The target was a DUF3077 domain-containing protein from Pseudomonas: MNKIVPDPPRAIFGKTAMVAFGHCKAGHTPMFTVRAEIDTEDALVHASLLIKGIYDTLQQLTEFAEDVPKNGLLFSSLYSAEMAKGLVDAVIDGIEMGRLRVSAQ

The starting design was an 89-residue minibinder: SSSIRVILMALKLSLSFFKVLGVSDEKRKEFVEEFKEAGGSPEAFMKLAEKVVKEVVEERRKKKEEEGKIEALEEVINHFLQILKIFLD

Predicted complex (target, then binder):
Amino acid sequence: MNKIVPDPPRAIFGKTAMVAFGHCKAGHTPMFTVRAEIDTEDALVHASLLIKGIYDTLQQLTEFAEDVPKNGLLFSSLYSAEMAKGLVDAVIDGIEMGRLRVSAQ
Amino acid sequence: SSSIRVILMALKLSLSFFKVLGVSDEKRKEFVEEFKEAGGSPEAFMKLAEKVVKEVVEERRKKKEEEGKIEALEEVINHFLQILKIFLD
């Protein structure tokens, strides 16, 4: 009984590495991580959506600056920026880890 | 150093935000050309972006807009610059 079934193709070079972000002043421990093994395309789609959210928020604040309480919206935009950068860095680190594994073979 | 993809995110956001601020098509094209001529570095990006937004504030003060509106805009601009620093770090 020796049926060998090839594994489905894996996009090893198309997966995220783990990236931590959201450093707290007191502890140096990041509050958030991008999980490893997320499909690169999914991670980049979400980074793009976060950037669109940042733009829309900045646009609203610029157009209605005196009429809108700003603190929550501004901090939400900063966190969105950290998340978007974290997703892109996780994709880049995933590519670099894939290159290192190939080189070591 | 910053990846090209993170720099492109910063560029897309900045050009869109400059349009919201009323920066002309010509000035936005000049920003892109000056960034390329400076070698496309994060430091050049930040310096050029700061120049653009400083000029916006100066123009609104020359037009004698209400100081409360200008101060509110400066708060948004300062956050925009903080977002760029996150991307480019």

The site was a largely hydrophobic surface on the target's helices, including Ile51, Ile54, Tyr55, Leu58, Leu61, Leu74, Leu78, Ala81, Val88 and Ile92, along with charged residues such as Glu66 and Lys70. The binder met it mainly with helices 1 and 4. All structures and effects described here were computed, not measured in an experiment. Each candidate was built from the best design so far, called the parent, and compared with it, and every mutation was in the binder.

The first candidate carried Phe87Arg, which was predicted to destabilize the complex severely. In helix 4, Phe87 had rested against the target's Ala81, and with arginine there, the binder could no longer be placed reliably. An alanine methyl group offers nothing to a positive charge, so the likely problem was trading a nonpolar contact for a group that is costly to pull out of water.

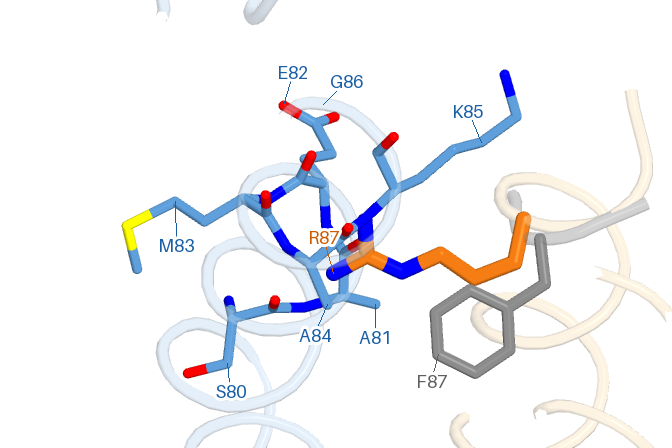
Phe87Arg laid onto the parent's pose near target Ala81, Ala84 and Lys85, with the old side chain gray, the new one orange and target residues blue. Only one of the repeated predictions is pictured each time, with dashes for its possible hydrogen bonds; the text goes by what most predictions agree on, which may be fewer bonds.

Next came Val20Phe with Ala72Val, and the predicted effect was negative. In helix 1, Phe20 kept valine's contacts with target Tyr55, Gln59 and Thr62 and added Glu63, while Val72 in helix 4 stayed on target Ala65. Elsewhere, binder Lys69 lost its packing and backbone hydrogen bond with target Glu66. The extra bulk may have shifted this edge of the interface, though either mutation could have been responsible.

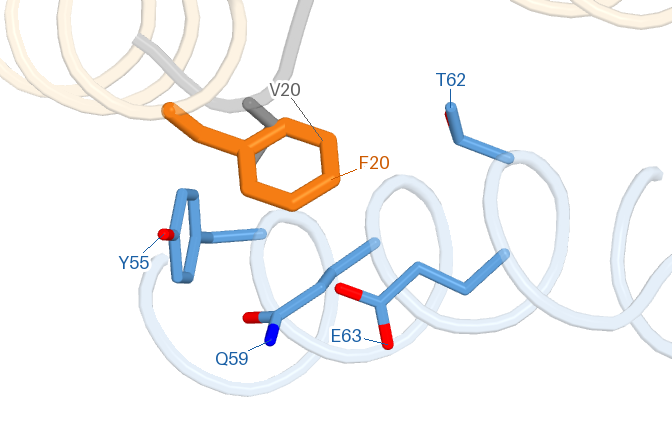
Val20Phe beside target Tyr55, Gln59, Thr62 and Glu63.

Val20Ile and His79Leu together were predicted to boost binding. Ile20 met the same target residues as valine, with a little more nonpolar surface. In helix 4, His79 had touched target Leu74 and Leu78, and leucine kept both while reaching Leu58 and Ser77, the latter no longer contacted by binder Ile83. Replacing a polar ring with a hydrocarbon plausibly suited this leucine-rich patch, although neither mutation was tried alone. Both were carried forward in the new parent.

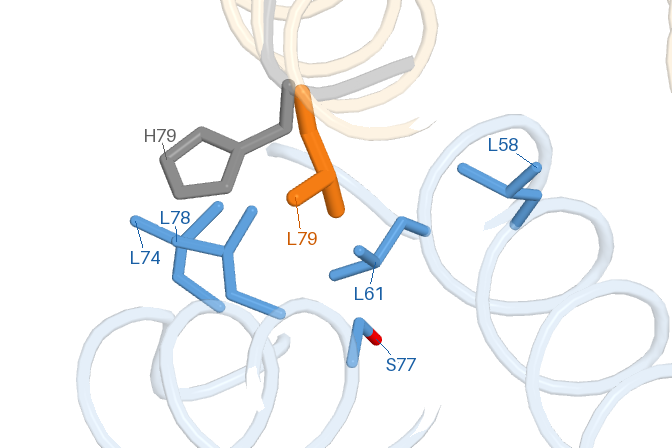
His79Leu among target Leu58, Leu61, Leu74, Ser77 and Leu78.

Pairing Leu79Met with Phe80Met had a strongly negative predicted effect. Both original side chains had pressed on target Leu58, with Leu79 also covering Leu74, Ser77 and Leu78, and the candidate had no dependable bound arrangement. Methionine is hydrophobic too, but it is slender and flexible, so this patch may have needed the more definite shape of a branch or a ring.

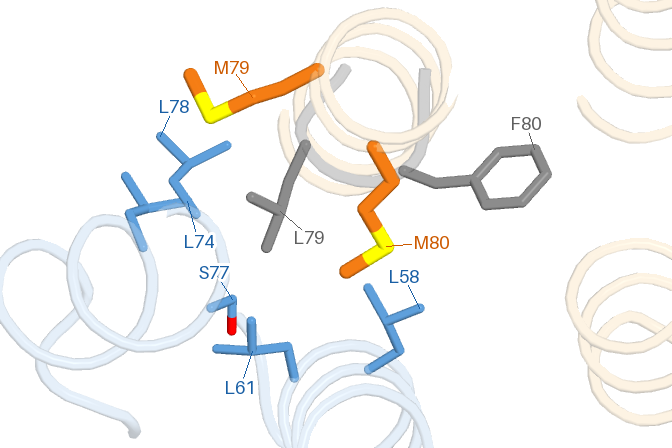
Leu79Met and Phe80Met overlaid on the parent's pose, with target Leu58, Leu74 and Leu78.

The combination of Val76Met and Gln82Leu was predicted to diminish binding greatly. Val76 had sat against target Leu61, whereas Gln82, farther along helix 4, had only grazed target Leu78. The new complex was too uncertain to read contacts from. A long methionine may not have fitted where compact valine did, or leucine may have been a poor choice at the fringe of the site.

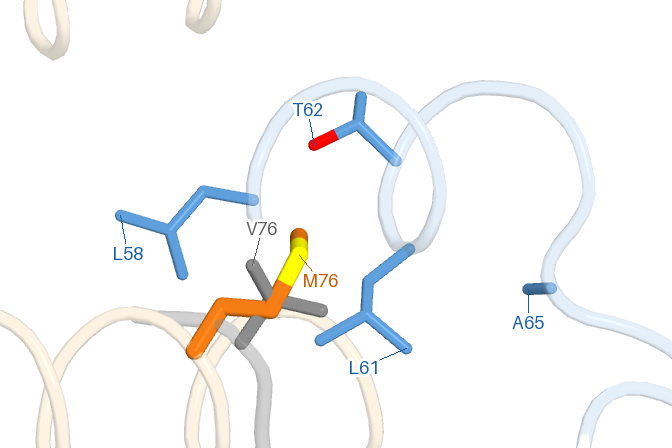
Val76Met near target Leu58, Leu61, Thr62 and Ala65.

Ser16Gly and Ala72Ser came next and were predicted to stabilize the complex. Ser16 had lain against target Tyr55, which glycine hardly reached, and Ser72 exchanged alanine's packing on target Ala65 for faint contacts with Ala65, Glu66 and Lys70. Meanwhile, binder Met9 picked up target Ala84. Helix 1 may have settled a little differently, but the contacts did not clearly explain the gain, especially as glycine usually costs helix stability. This candidate became the parent.

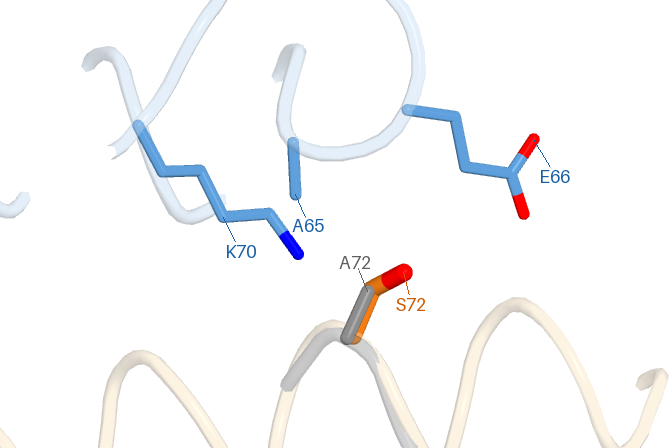
Ala72Ser alongside target Ala65, Glu66 and Lys70.

For Gln82Phe with Phe87Leu, the predicted effect was negative and large. Phe82 only brushed target Leu78, as glutamine had, and Leu87 kept target Ala81 while adding Ile51. These contacts gave no obvious reason for the drop. One possibility was that the new ring at position 82 was left exposed, with too little target surface to cover it.

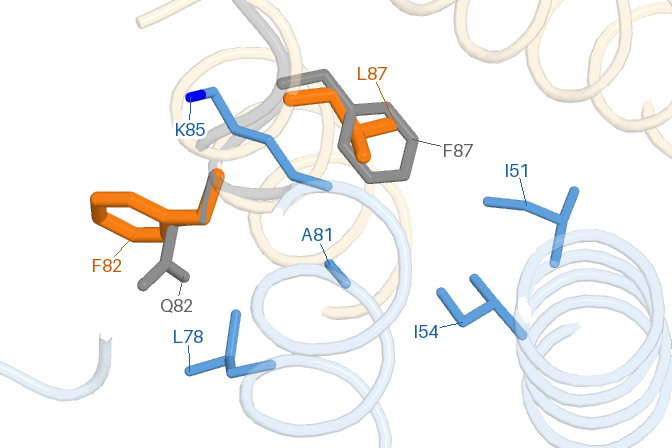
Phe87Leu and Gln82Phe with target Ile51, Ile54, Leu78, Ala81 and Lys85.

A candidate bearing Val76Tyr and Leu79Met was predicted to destabilize the complex substantially. In the parent, these residues had covered target Leu61 and the neighboring leucine patch from successive turns of helix 4, but no trustworthy placement emerged for their replacements. Tyrosine is far bigger than valine and methionine lacks leucine's branch, so either could have spoiled a close fit.

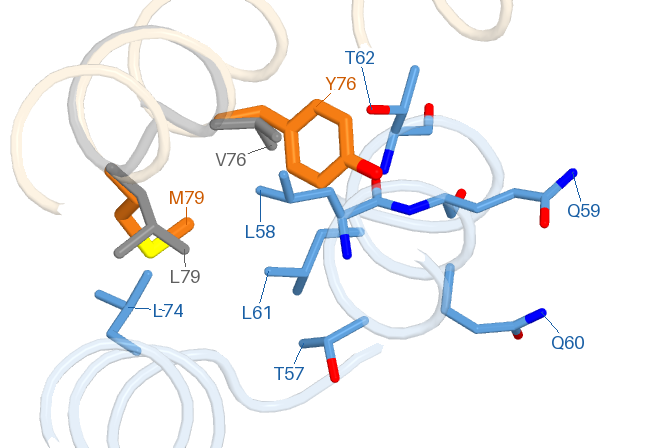
Leu79Met and Val76Tyr superimposed on the parent's pose near target Leu58, Leu61 and Leu74.

Val76Tyr was then combined with Ile83Thr, and the pair was predicted to diminish binding sharply. Val76 and Ile83 had contacted target Leu61 and Ala81, respectively, and how the mutant would sit remained unresolved. Besides any crowding by tyrosine, threonine would have shortened a nonpolar side chain and introduced a hydroxyl, perhaps with no partner to bond to.

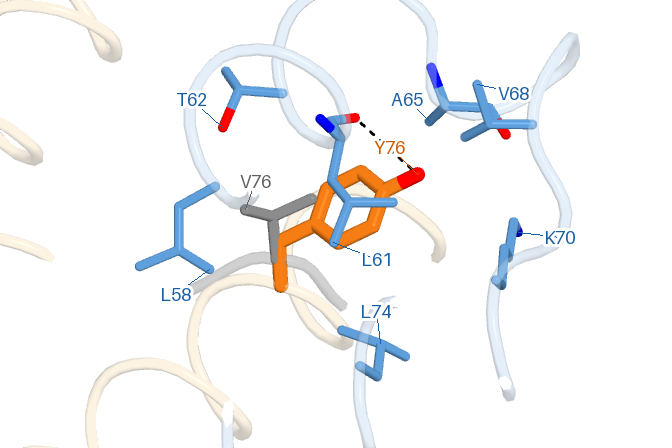
Val76Tyr amid target Leu58, Leu61, Ala65, Lys70 and Leu74.

With Ser72Asp and Ile83Leu, the predicted effect was again strongly negative, and the model gave no firm binding geometry. Ser72 had been near both Glu66 and Lys70 of the target, so aspartate could have met repulsion as well as attraction. Leucine branches farther from the backbone than isoleucine and may have fitted less well against target Ala81. The two effects could not be separated.

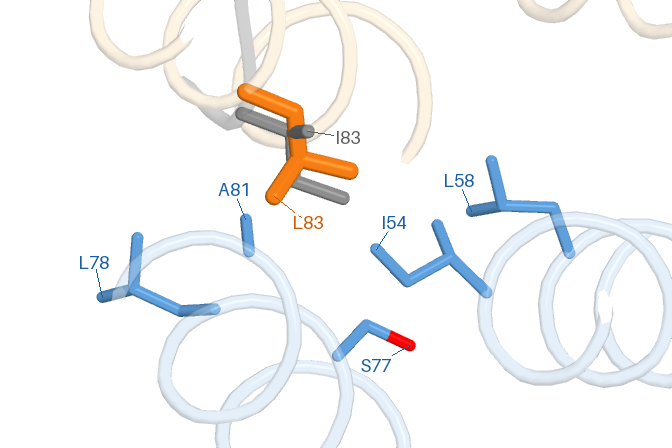
Ile83Leu facing target Ile54, Leu58, Ser77, Leu78 and Ala81.

Met9Tyr plus Val76Met was predicted to destabilize the complex greatly. Met9 had reached from helix 1 among target Ile51, Ala84, Lys85 and Val88, where a flexible chain could plausibly fit better than a rigid ring. There was no credible docked structure in which to check this. All four candidates that enlarged Val76 had now fared badly, suggesting limited room by target Leu61, though each carried a second mutation.

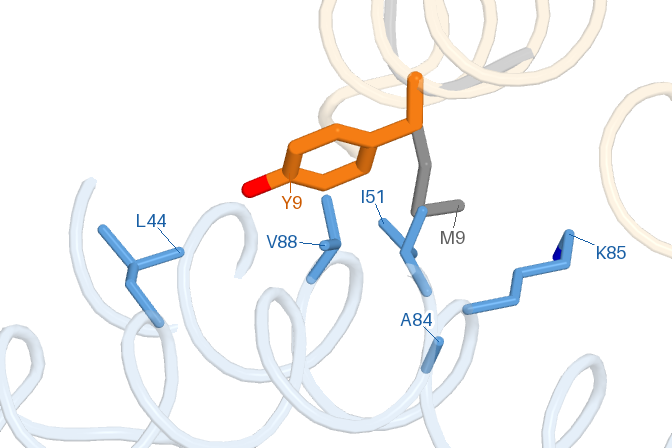
Met9Tyr laid onto the parent's pose among target Ile51, Ala84, Lys85 and Val88.

On its own, Gly16Arg was predicted to diminish binding. Arginine restored packing against target Tyr55, but binder Met9 lost target Ala84, and the salt bridge between binder Glu75 and target Lys70 disappeared. A long side chain here seemed to buy one local contact at the expense of how both helices sat on the target.

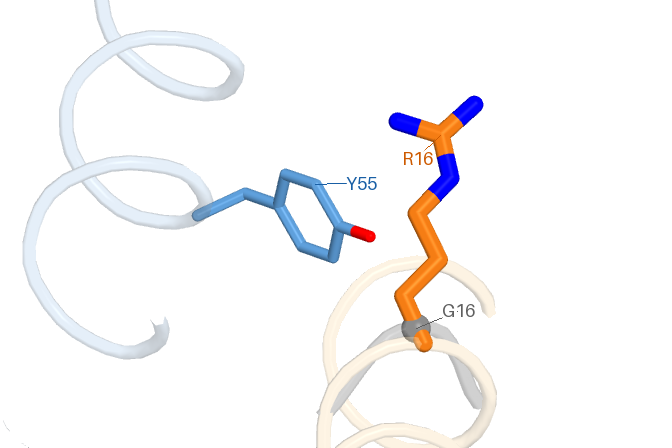
Gly16Arg next to target Tyr55.

Gly16Ala together with Ile20Asn had a large negative predicted effect. Ala16 leaned on target Tyr55, but Asn20 kept only target Gln59, giving up isoleucine's contacts with Tyr55 and Thr62. Binder Met9 again lost target Ala84. A short, polar amide was probably a poor substitute for isoleucine against an aromatic ring, although adding a side chain at position 16 may also have contributed.

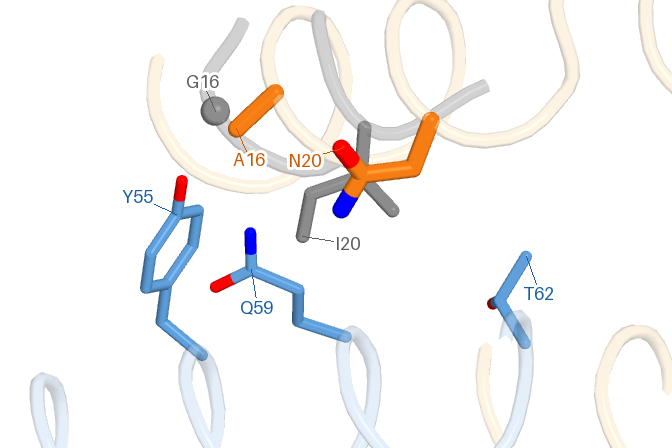
Ile20Asn and Gly16Ala by target Tyr55, Gln59 and Thr62.

The single mutation Phe80Trp left predicted binding essentially unchanged. Tryptophan lay against target Leu58 just as phenylalanine had. The position apparently had room for a larger aromatic group, but the extra ring found no new partner, and the parent kept Phe80.

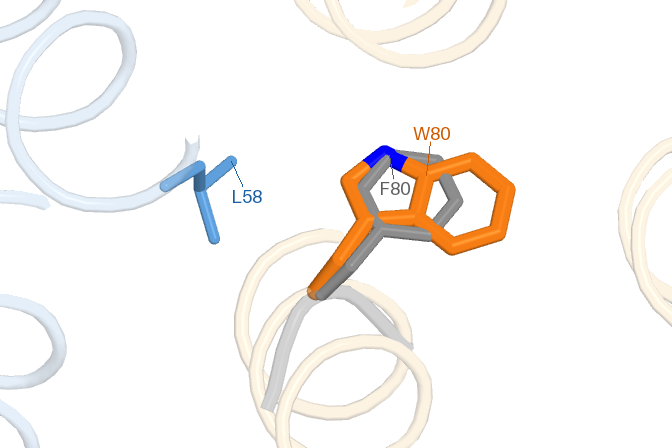
Phe80Trp with target Leu58.

Val6Lys and Phe80Lys, introduced together, were predicted to destabilize the complex severely. In the parent, Val6 had made only light contact with target Val88 and Asp89, while Phe80 had covered target Leu58. The candidate could not be docked with any certainty. Lys6 might in principle have paired with Asp89, but Lys80 would have brought a charge onto a hydrophobic surface, making it the likelier, though unproven, cause.

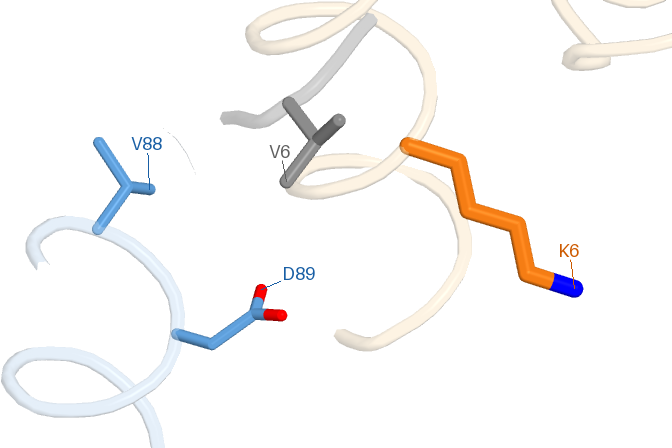
Val6Lys overlaid on the parent's pose beside target Val88 and Asp89.

For Arg5Leu, the predicted effect was positive. Near the start of helix 1, arginine had rested on target Ile92, and leucine packed against Val88 instead. Both target residues are nonpolar, so a compact, helix-friendly hydrocarbon probably suited them better than a long charged chain. With no second mutation involved, the gain belonged to Leu5, which was carried forward.

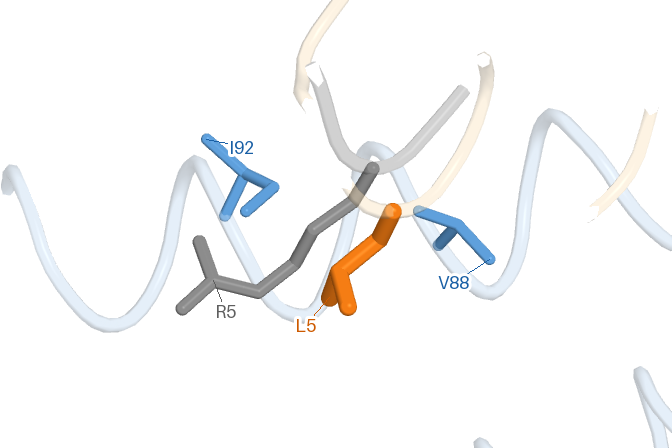
Arg5Leu near target Val88 and Ile92.

Ile77Leu with Phe87Leu was predicted to be about neutral, and the parent stayed. Binder position 77 had no lasting contact with the target in either form. Leu87 added target Ile51 to Ala81, binder Ile83 switched from target Ala81 to Ile54, and binder Leu5 and Ser72 gained target Ile92 and Ala65, respectively. A longer list of contacts did not translate into better predicted binding.

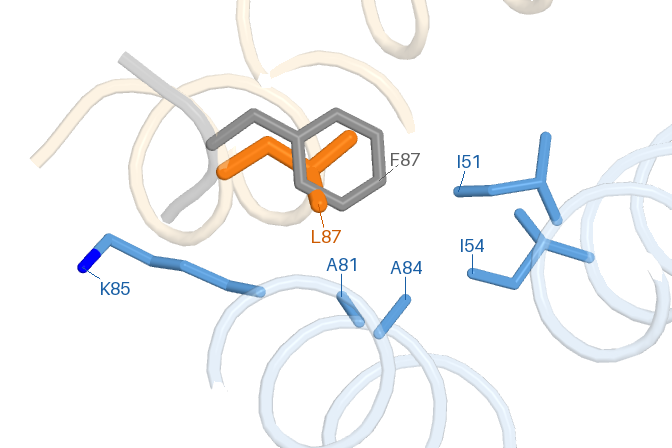
Phe87Leu among target Ile51, Ile54, Ala81, Ala84 and Lys85.

Combining Gln82Lys with Phe87Leu made no appreciable difference to predicted stability, and neither was kept. Lys82 merely skimmed target Leu78, Leu87 again met Ile51 and Ala81, and binder Leu5 and Ile83 gained target Ile92 and Ile54. Leu87 had now been tolerated twice, which cast suspicion on Phe82 in the earlier pairing, though that candidate had a different parent.

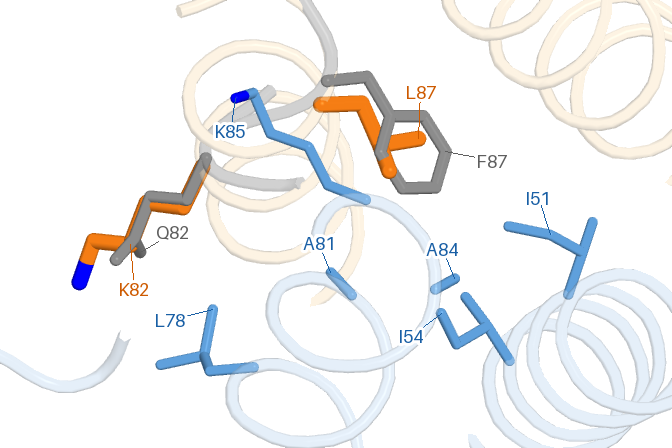
Phe87Leu and Gln82Lys with target Ile51, Ile54, Leu78 and Ala81.

Ile77Leu and Gln82Lys together were predicted neither to boost nor to diminish binding noticeably, so the parent was retained. Leu77 made no persistent target contact, and Lys82, like glutamine, scarcely reached target Leu78, although binder Leu5 gained target Ile92. Both mutations preserved the nonpolar or polar character of a peripheral position, which probably explained their lack of effect.

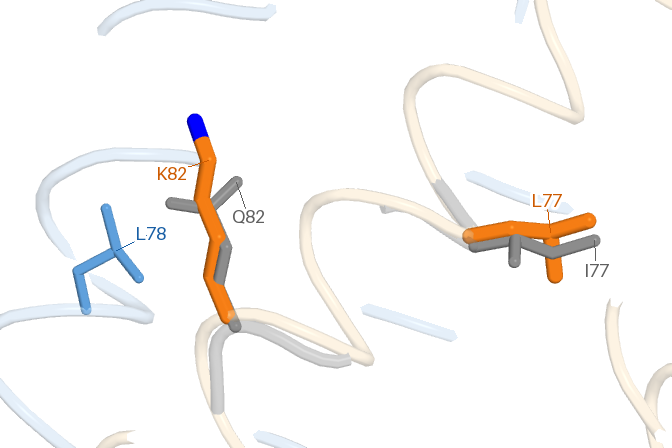
Gln82Lys and Ile77Leu, shown with target Leu78.

The best design overall was the Arg5Leu candidate, which had inherited Ser16Gly, Val20Ile, Ala72Ser and His79Leu. It was predicted to bind far better than the starting design, and its interface was modelled with confidence.

Its sequence was: SSSILVILMALKLSLGFFKILGVSDEKRKEFVEEFKEAGGSPEAFMKLAEKVVKEVVEERRKKKEEEGKIESLEEVINLFLQILKIFLD

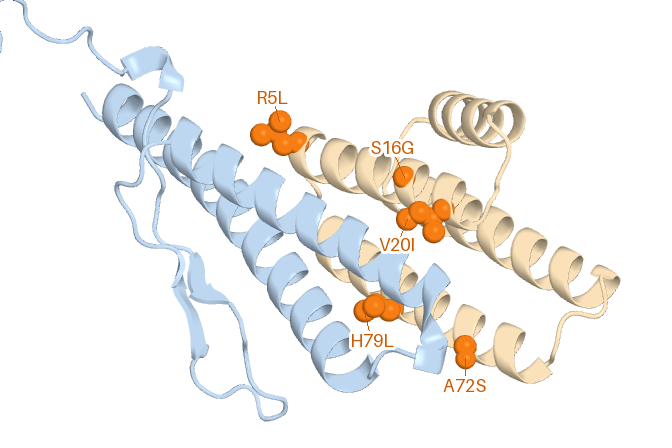
The whole final complex, with the target pale blue, the binder pale orange and the side chains that differ from the start as orange spheres.

Against this target, the predictions favored two helices presenting closely fitted nonpolar side chains. On helix 4, that meant a compact Val76 against target Leu61, Leu79 in the patch formed by target Leu58, Leu74 and Leu78, and an aromatic residue at position 80, either phenylalanine or tryptophan, over target Leu58. Binder Ile83, Ile86 and Phe87 covered the area around target Ala81, with leucine an apparently acceptable alternative at 87.

On helix 1, they favored Leu5 and Val6 by target Val88, a flexible Met9 reaching target Ile51 and Ala84, and a branched, nonpolar Ile20 against target Tyr55 and Thr62. Binder Leu13 and Phe17, never varied, covered target Ile54, Tyr55 and Leu58. Small residues did best at binder positions 16 and 72, although glycine and serine were only seen to help as a pair, and position 82 fared best when polar.

The predictions argued against charge at binder positions 5 and 87 and a long side chain at 16. Less certainly, because those mutations came in pairs, they also disfavored charge at 80, extra bulk at 9 and 76, polar residues at 20 and 83, and methionine at 79. A hydrophobic side chain appeared to help only where its size and shape matched the surface opposite.